# Side-chain replacements in a nanobody against SUFU

The target is Suppressor of fused protein (SUFU) from Planctomycetia.

Target sequence: MAGADASAVVRRHLRWFFAGHAYRARQWTLGPAAEELPRLRVAEFAPGPRTGLWVYATVGAWEARDDPRLEFLIAAPERDPRHVELVTMAAWYHGRRGLGAGHTLPIGEPWLPGSSCDYFLVSLPYPFGPELEVCNLRDGHLHFLWLLPITAAEREFKVREGVEALEQRFDASALEYWVPDRASVV

Starting nanobody, numbered sequentially along the chain: EVQLAESGGGLVEPGGSLRLSCAASGRTATIDSMGWGRQAPGKQRELVATIGPVGSTWYVDSVKGRFTISRDNAKNTVYLQMNSLKPEDTAVYYCNALTVSLRKYPKNSWGQGTQVTVSS

Structure prediction before any mutation:
């Protein structure tokens, strides 16, 4: 019941929230996630009524770890298979190390060509709100967390000053989170 | 807070055209997407068209090919060009802005509305 049924519930939750958006199922078949999370898929949503951005959201990251059960999403300015890889990497990392809101995750290279951002901040999905964030299951729930691209300087600031201080800087600057070559706020 | 001011509504014959405008003021740097909704008498408000921060557009099926949304980010203004108008397009049209804070839930702001009437 838990495996395939829960992923069906997750997929239905995403398609409900992103109703009106063109949808495709994607999968990243390279690297360790293919072996360790063979049922993991990525829902790709084109721009539509909920957002003018591309959204890549995992379906099946919840299988990686029970404490907590999570799915991940990226919001991006354009379609790119890179985002399928990145959300898959986050799901795999979560299984190995455990991720939660406030954690950072190195990308290891720029998010997109020319991007100033080479880390993710694991964040609440503020652009979408609690209706997307909380997915109810038959015997519990899981949360969608947002992979927000940040700069190395912002990651260092977060380590020194805490995530709340960084979020205050983002809010004060009206952060253009969708712009890959945006200036650092610190 | 974001304030929205619509203009451009009126009475037009079937087959005619109107151009709606909406200027945003206040905390406009937090605006992610802008758009238009409409509400016909006795019906719920429906989104008609949206335009995202990078220019991506969306239209409800009933207006595709007839309506065009555009945005002037420098002026924080969104436009809706409505061509080939039909009596079923009669409604109050509301400007919409989605504001995003990286610490709070997203918020939709709506204008006060402008009446569009398509009638002989």
């Amino acid at each position: 019941m838990a495996g395939a049924d829960a992923s069906a519930v997750v997929r239905r939750h995403l398609r409900w929230f992103f109703a009106g958006h063109a949808y495709r199922a994607r999968q990243w078949t390279l690297g360790p996630a293919a072996e360790e999370l063979p049922r993991l898929r990525v829902a790709e949503f084109a721009p539509g009524p909920r957002t003018g951005l591309w959204v890549y959201a995992t379906v099946g990251a919840w299988e990686a770890r029970d404490d907590p059960r999570l799915e991940f999403l990226i919001a991006a300015p354009e379609r790119d298979p890179r985002h399928v890889e990145l959300v898959t990497m986050a799901a795999w990392y979560h299984g190995r190390r455990g991720l939660g809101a406030g954690h950072t995750l190195p990308i290891g290279e720029p998010w997109l060509p020319g991007s100033s951002c080479d880390y993710f901040l694991v964040s609440l999905p503020y652009p979408f709100g609690p209706e997307l964030e909380v997915c109810n299951l038959r015997d519990g729930h899981l949360h969608f967390l947002w992979l927000l691209p940040i700069t190395a300087a912002e990651r260092e600031f977060k380590v020194r000053e805490g995530v709340e201080a960084l979020e205050q800087r983002f809010d004060a600057s009206a952060l253009e989170y969708w712009v890959p070559d945006r200036a650092s706020v610190v | 807070e974001v304030q929205l001011a619509e203009s451009g509504g009126g009475l037009v014959e079937p087959g005619g055209s109107l151009r709606l405008s909406c200027a945003a003021s206040g905390r406009t740097a937090t605006i992610d997407s802008m758009g238009w909704g409409r509400q016909a008498p006795g019906k719920q408000r429906e989104l008609v068209a949206t335009i995202g921060p990078v220019g991506s557009t969306w239209y409800v099926d009933s207006v595709k090919g007839r309506f065009t949304i555009s945005r002037d980010n420098a002026k924080n203004t969104v436009y809706l060009q409505m061509n080939s108008l039909k009596p079923e397009d009669t409604a109050v049209y509301y400007c919409n802005a989605l504001t995003v804070s990286l610490r709070k839930y997203p918020k939709n702001s709506w204008g006060q509305g402008t009446q569009v009437t398509v009638s002989s």

All structures and binding changes here are computed predictions, not laboratory observations.

## Leu102 to Ile

Does predicted binding go down when the binder's Leu102, in CDR3, becomes Ile?

Result: No, it goes up instead.

Leucine lies against the target's Trp146, Phe170 and Leu175. Isoleucine keeps the first two and trades Leu175 for Tyr126 and Glu167, so its branching may suit this largely aromatic pocket better. Elsewhere, the binder's Leu47, Pro53 and Val54 gain contacts, while its Arg103 leaves the target's Asp171. This candidate becomes the parent, the best design so far, on which the next replacement is made.

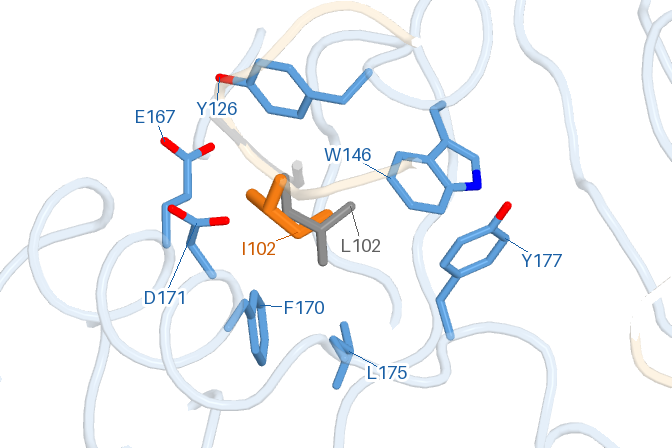
Leu102 to Ile, with the old side chain in gray, the new one in orange and target residues including Tyr126, Trp146 and Phe170 in blue. The close-ups each come from a single predicted structure, whose polar contacts are dashed; the text follows the consensus of the predictions, so the two can differ.

## Trp58 to Ala

Is the candidate with Ala for Trp58, in the binder's CDR2, worth synthesizing for tighter binding?

Result: No, it is predicted to bind far worse.

Tryptophan rests on the target's Gly48 and Pro49 and hydrogen-bonds to the backbone of Gly20. Alanine offers neither a broad ring nor a side-chain donor. The candidate cannot be placed reliably on the target, which suggests that Trp58 is an anchor. The parent stays.

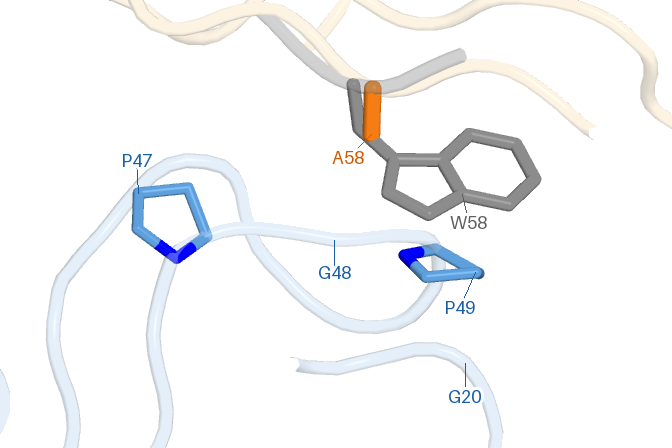
Trp58 to Ala, near the target's Gly20, Gly48 and Pro49.

## Tyr105 to Met

Does replacing the binder's Tyr105, in CDR3, with Met strengthen or weaken the complex?

Result: It does neither appreciably, in the prediction.

Tyrosine touches the target's Gly129 and Pro130, and methionine only Pro130. The binder's Ser33 also gains a hydrogen bond to the backbone of target Gly52. A flexible nonpolar chain seems to serve about as well as a ring here. The parent keeps tyrosine.

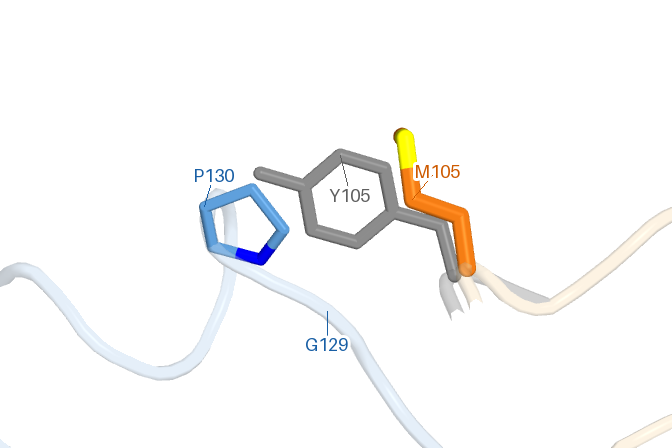
Tyr105 to Met, beside the target's Gly129 and Pro130.

## Ser101 to Arg

Is binding enhanced by changing the binder's Ser101, in CDR3, to Arg?

Result: Yes, predicted binding is greatly enhanced.

Serine hydrogen-bonds to Asp171 on a target helix, whereas arginine forms a salt bridge with it. The binder's Arg103 also gains a salt bridge to the target's Glu167, and its Pro106 meets Gly129, though its Pro53 loses Leu53. Positive charge facing an acidic helix is the likely benefit. This candidate is the new parent.

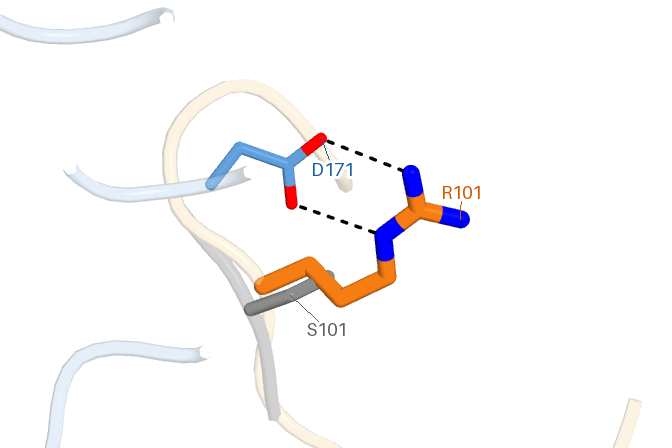
Ser101 to Arg, with the target's Asp171.

## Ser56 to Ala

Is Ala in place of the binder's Ser56, in CDR2, favourable or unfavourable?

Result: Neither; it looks neutral in the prediction.

Both residues touch the target's Pro47, so the serine hydroxyl appears dispensable. A new contact between the binder's Val100 and the target's Tyr177 brings no clear advantage. Serine is retained.

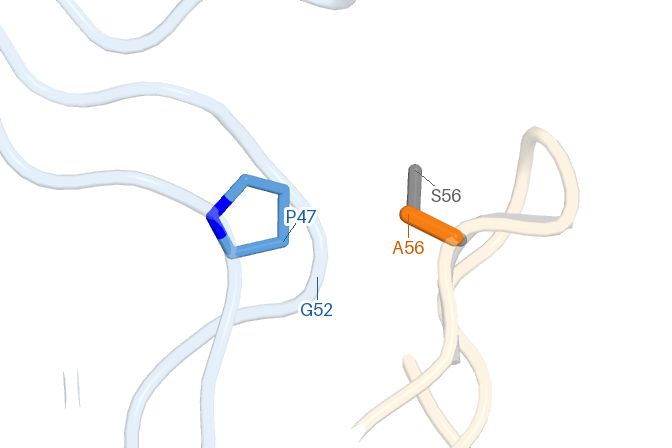
Ser56 to Ala, near the target's Pro47 and Gly52.

## Asp32 to Glu

After the binder's Asp32, in CDR1, becomes Glu, is binding expected to fall?

Result: No, it is expected to rise.

Aspartate hydrogen-bonds to the target's Tyr177. Glutamate gives that up, bonding instead to Thr51 and the backbone of Gly52 while lying against Thr51, Leu53 and Trp178. The charge is unchanged, so the extra reach probably matters.

The binder's Ser33 also bonds to the backbone of target Gly52, and its Pro53 settles against target Gly52 and Leu53. Glu32 is carried forward in the new parent.

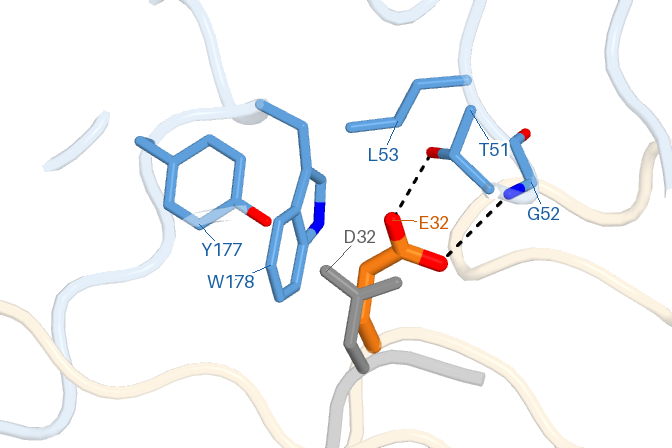
Asp32 to Glu, among the target's Thr51, Gly52, Leu53, Tyr177 and Trp178.

## Val100 to Ile

Is the candidate with Ile for the binder's Val100, in CDR3, worth making for tighter binding?

Result: Probably not; predicted binding looks unchanged.

Both side chains contact the target's Pro127 and Tyr177. The added carbon fits but finds no new partner, and the parent keeps valine.

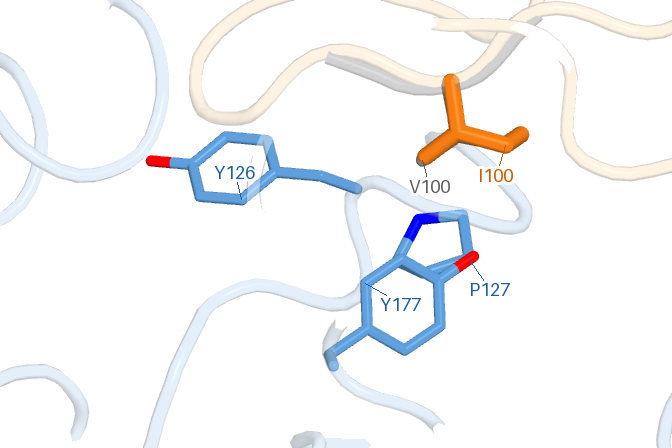
Val100 to Ile, by the target's Pro127 and Tyr177.

## Gly52 to Ser

Does changing the binder's Gly52, in CDR2, to Ser strengthen or weaken the complex?

Result: It greatly weakens the modelled complex.

The binder's glycine only grazes the target's own Gly52. Serine makes fuller contact there, but the binder's Glu32 no longer nestles against target Thr51, and its Pro53 loses target Gly52 and Leu53. Even a small side chain may push these loops apart or disturb a backbone shape that glycine allows. The parent stays.

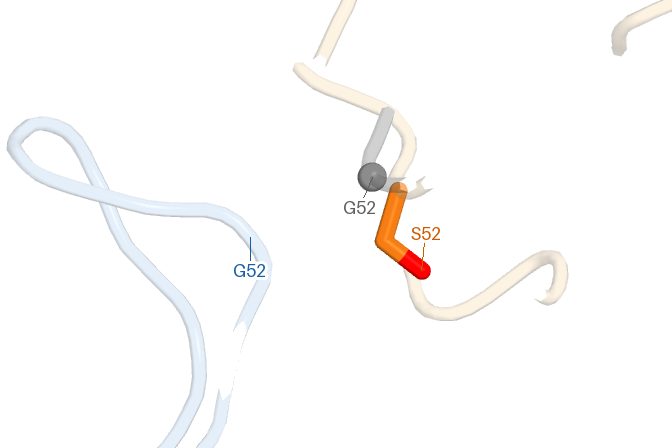
Binder Gly52 to Ser, opposite the target's Gly52.

## Tyr105 to His

Is binding enhanced by His in place of the binder's Tyr105?

Result: No, predicted binding is essentially unaltered.

The smaller, more polar ring meets the target's Pro130 just as tyrosine does. This contact seems undemanding, and the replacement is not kept.

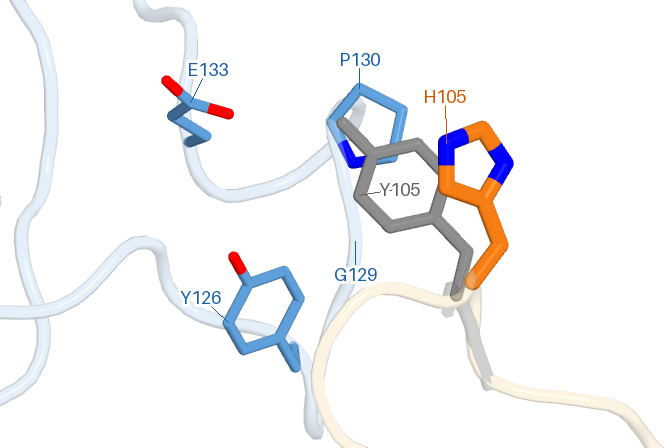
Tyr105 to His, near the target's Gly129, Pro130 and Glu133.

## Pro106 to Val

Is replacing the binder's Pro106, in CDR3, with Val favourable or unfavourable?

Result: Neither; it is computed to be about neutral.

Proline lies along the target's Pro127, Phe128 and Gly129. Valine loses Gly129 but, having the backbone NH that proline lacks, can hydrogen-bond to the backbone of Tyr126. The binder's Tyr105 also reaches target Pro125 and Tyr126. These gains may just offset the lost contact and rigidity. Proline remains.

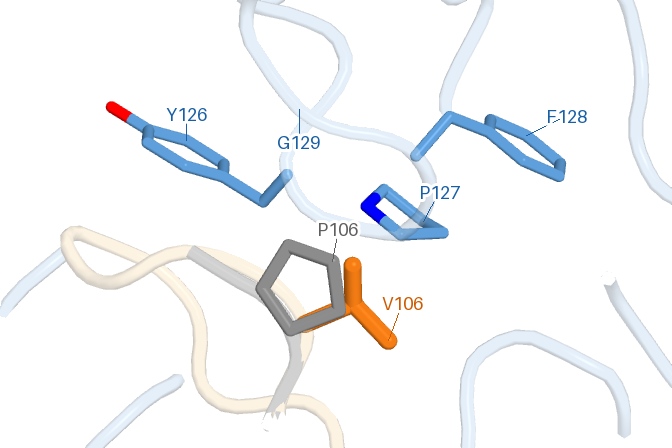
Pro106 to Val, along the target's Tyr126, Pro127, Phe128 and Gly129.

## Ala29 to Asn

Does predicted binding drop when the binder's Ala29, in CDR1, becomes Asn?

Result: No, it stays about level.

Alanine hardly reaches the target's Ala174. Asparagine makes firmer contact, but its amide gains no hydrogen bond to the target, which may be why it adds little. The parent is unchanged.

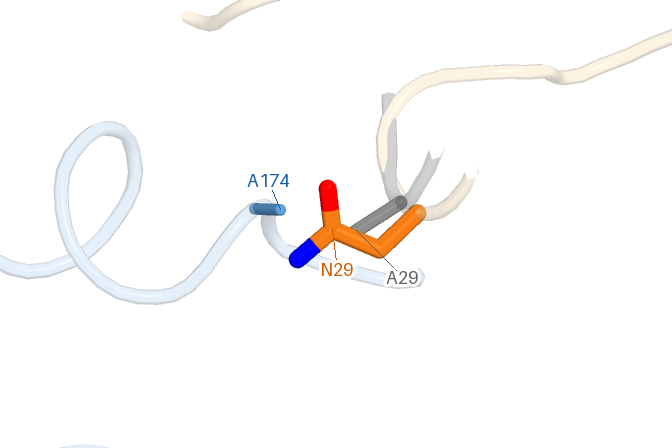
Ala29 to Asn, beside the target's Ala174.

## Val54 to Trp

Would Trp in place of the binder's Val54, in CDR2, be worth synthesizing for tighter binding?

Result: No, it is predicted to bind worse.

Valine touches the target's Pro77. Tryptophan adds Glu78 and Pro180 and hydrogen-bonds to Glu78, while the binder's Pro53 loses target Gly52. The bulky ring may unseat its neighbour, though the contacts alone do not clearly explain the decline. Valine stays.

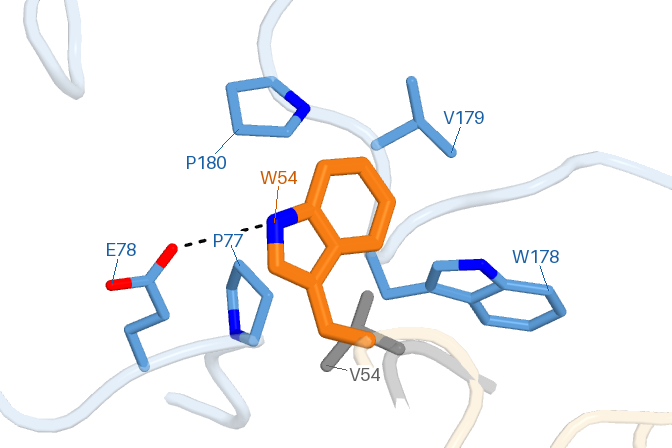
Val54 to Trp, near the target's Pro77, Glu78 and Pro180.

## Ile102 to Arg

Does Arg in place of the binder's Ile102 strengthen or weaken the complex?

Result: It weakens the predicted complex severely.

Arginine keeps isoleucine's contacts with the target's Tyr126, Trp146 and Phe170, hydrogen-bonds to Ser123 and forms a salt bridge with Glu167. However, the binder's Arg101 surrenders its salt bridge with target Asp171 to Arg103, and its Pro53 loses target Gly52. Burying a charge among aromatic rings, between two other arginines, probably costs more than the new bonds repay. The parent stands.

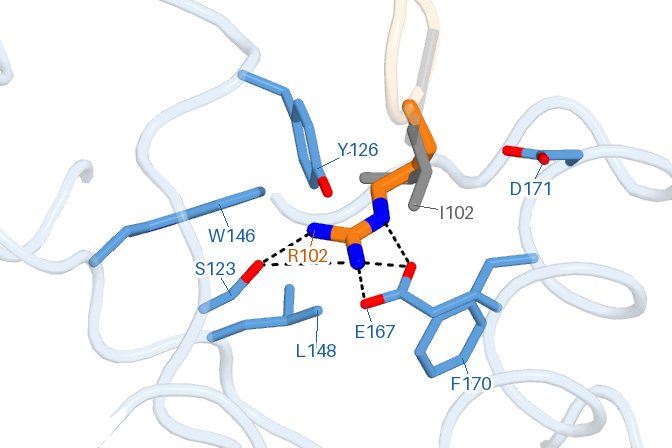
Ile102 to Arg, among the target's Ser123, Tyr126, Trp146, Glu167 and Phe170.

## Tyr105 to Phe

Is binding enhanced when the binder's Tyr105 becomes Phe?

Result: No, it is essentially the same in the prediction.

The ring still meets the target's Pro130, so the hydroxyl apparently contributes little, as methionine and histidine also suggest. Tyrosine is retained.

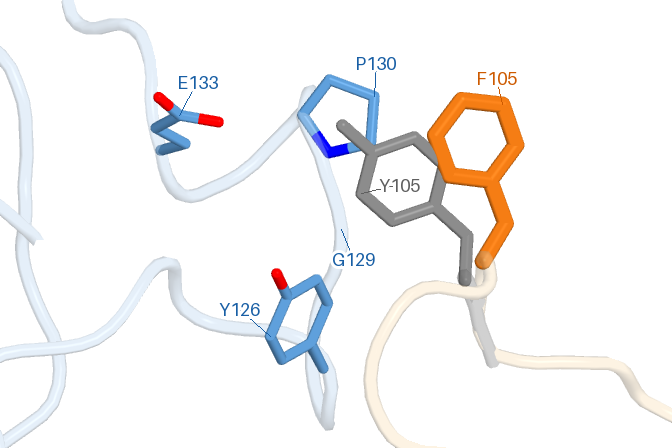
Tyr105 to Phe, near the target's Tyr126, Gly129 and Pro130.

## Ile102 to Pro

Is Pro in place of the binder's Ile102 favourable or unfavourable?

Result: Strongly unfavourable for predicted binding.

Proline keeps the target's Phe170 and picks up Leu175, but loses Tyr126, Trp146 and Glu167. Although nonpolar, it is probably too short to fill the pocket and may constrain CDR3. The parent keeps isoleucine.

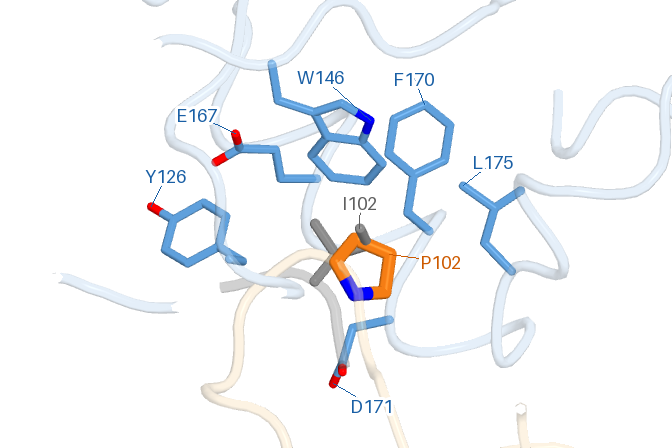
Ile102 to Pro, with the target's Tyr126, Trp146, Phe170 and Leu175.

## Pro53 to Tyr

Does predicted binding go down after the binder's Pro53, in CDR2, becomes Tyr?

Result: Yes, it goes down sharply.

Proline fits against the target's Gly52, Leu53 and Trp178. Tyrosine keeps only Trp178 and adds Val179. The binder's Glu32 also loses its close fit against target Thr51, and its Ser33 loses the bond to target Gly52. The large ring seems to disrupt both CDR1 and CDR2 at this target loop. The parent stays.

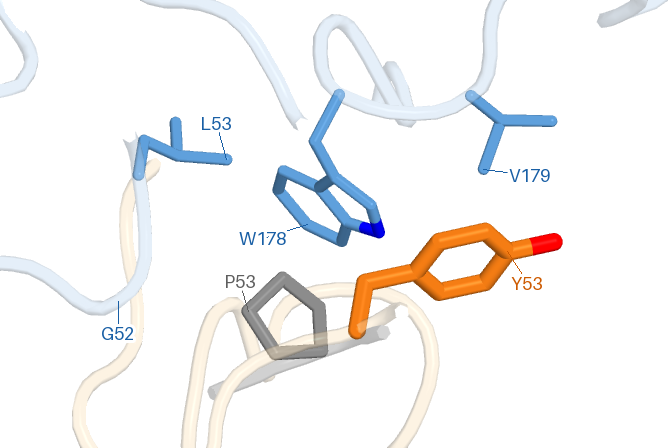
Pro53 to Tyr, by the target's Gly52, Leu53, Trp178 and Val179.

## Ser56 to Trp

Is the candidate with Trp for the binder's Ser56 worth making for tighter binding?

Result: Probably not; computed binding is about the same.

Tryptophan keeps serine's contact with the target's Pro47, reaches target Trp54 and hydrogen-bonds to the backbone of Pro77. The contacts do not explain why this brings no gain. As alanine is also neutral, the position seems tolerant of size. Serine remains.

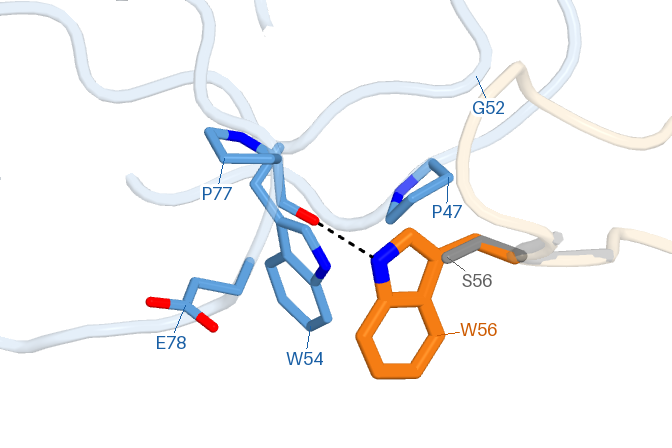
Ser56 to Trp, near the target's Pro47, Trp54 and Pro77.

## The best design

The best design carries Leu102 to Ile, Ser101 to Arg and Asp32 to Glu. It is predicted to bind far better than the starting nanobody, with a confidently modelled interface.

Final sequence: EVQLAESGGGLVEPGGSLRLSCAASGRTATIESMGWGRQAPGKQRELVATIGPVGSTWYVDSVKGRFTISRDNAKNTVYLQMNSLKPEDTAVYYCNALTVRIRKYPKNSWGQGTQVTVSS

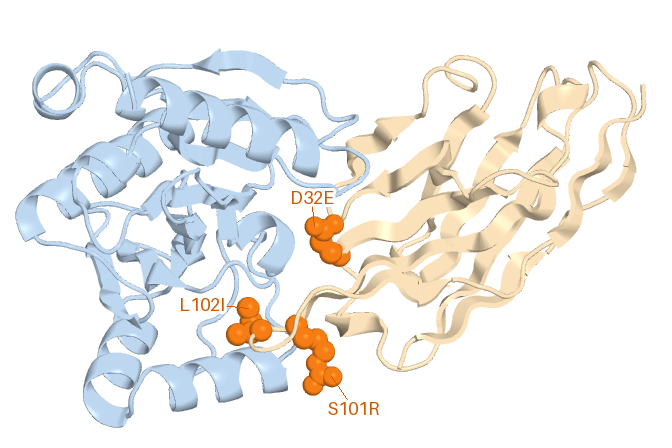
The whole final complex, with the target in pale blue, the binder in pale orange and side chains that differ from the start as orange spheres.

## What this target wants from a binder

In CDR3, the predictions favor a branched hydrophobic residue at 102, with isoleucine the best tried, against the target's Tyr126, Trp146 and Phe170. Beside it they favor positive Arg101, paired with target Asp171.

In CDR1, they favor Glu32, long enough to hydrogen-bond to the target's Thr51 and Gly52. In CDR2, they favor keeping compact Gly52, Pro53 and Val54, together with the broad ring of Trp58 over the target's Gly48 and Pro49.

Binder positions 29, 56, 100, 105 and 106 tolerate the replacements tried, without predicted gain. The predictions argue against arginine or proline at 102, added bulk at 52 to 54, and stripping the ring from 58. Extra contacts are a poor guide on their own, especially when neighbouring residues lose theirs.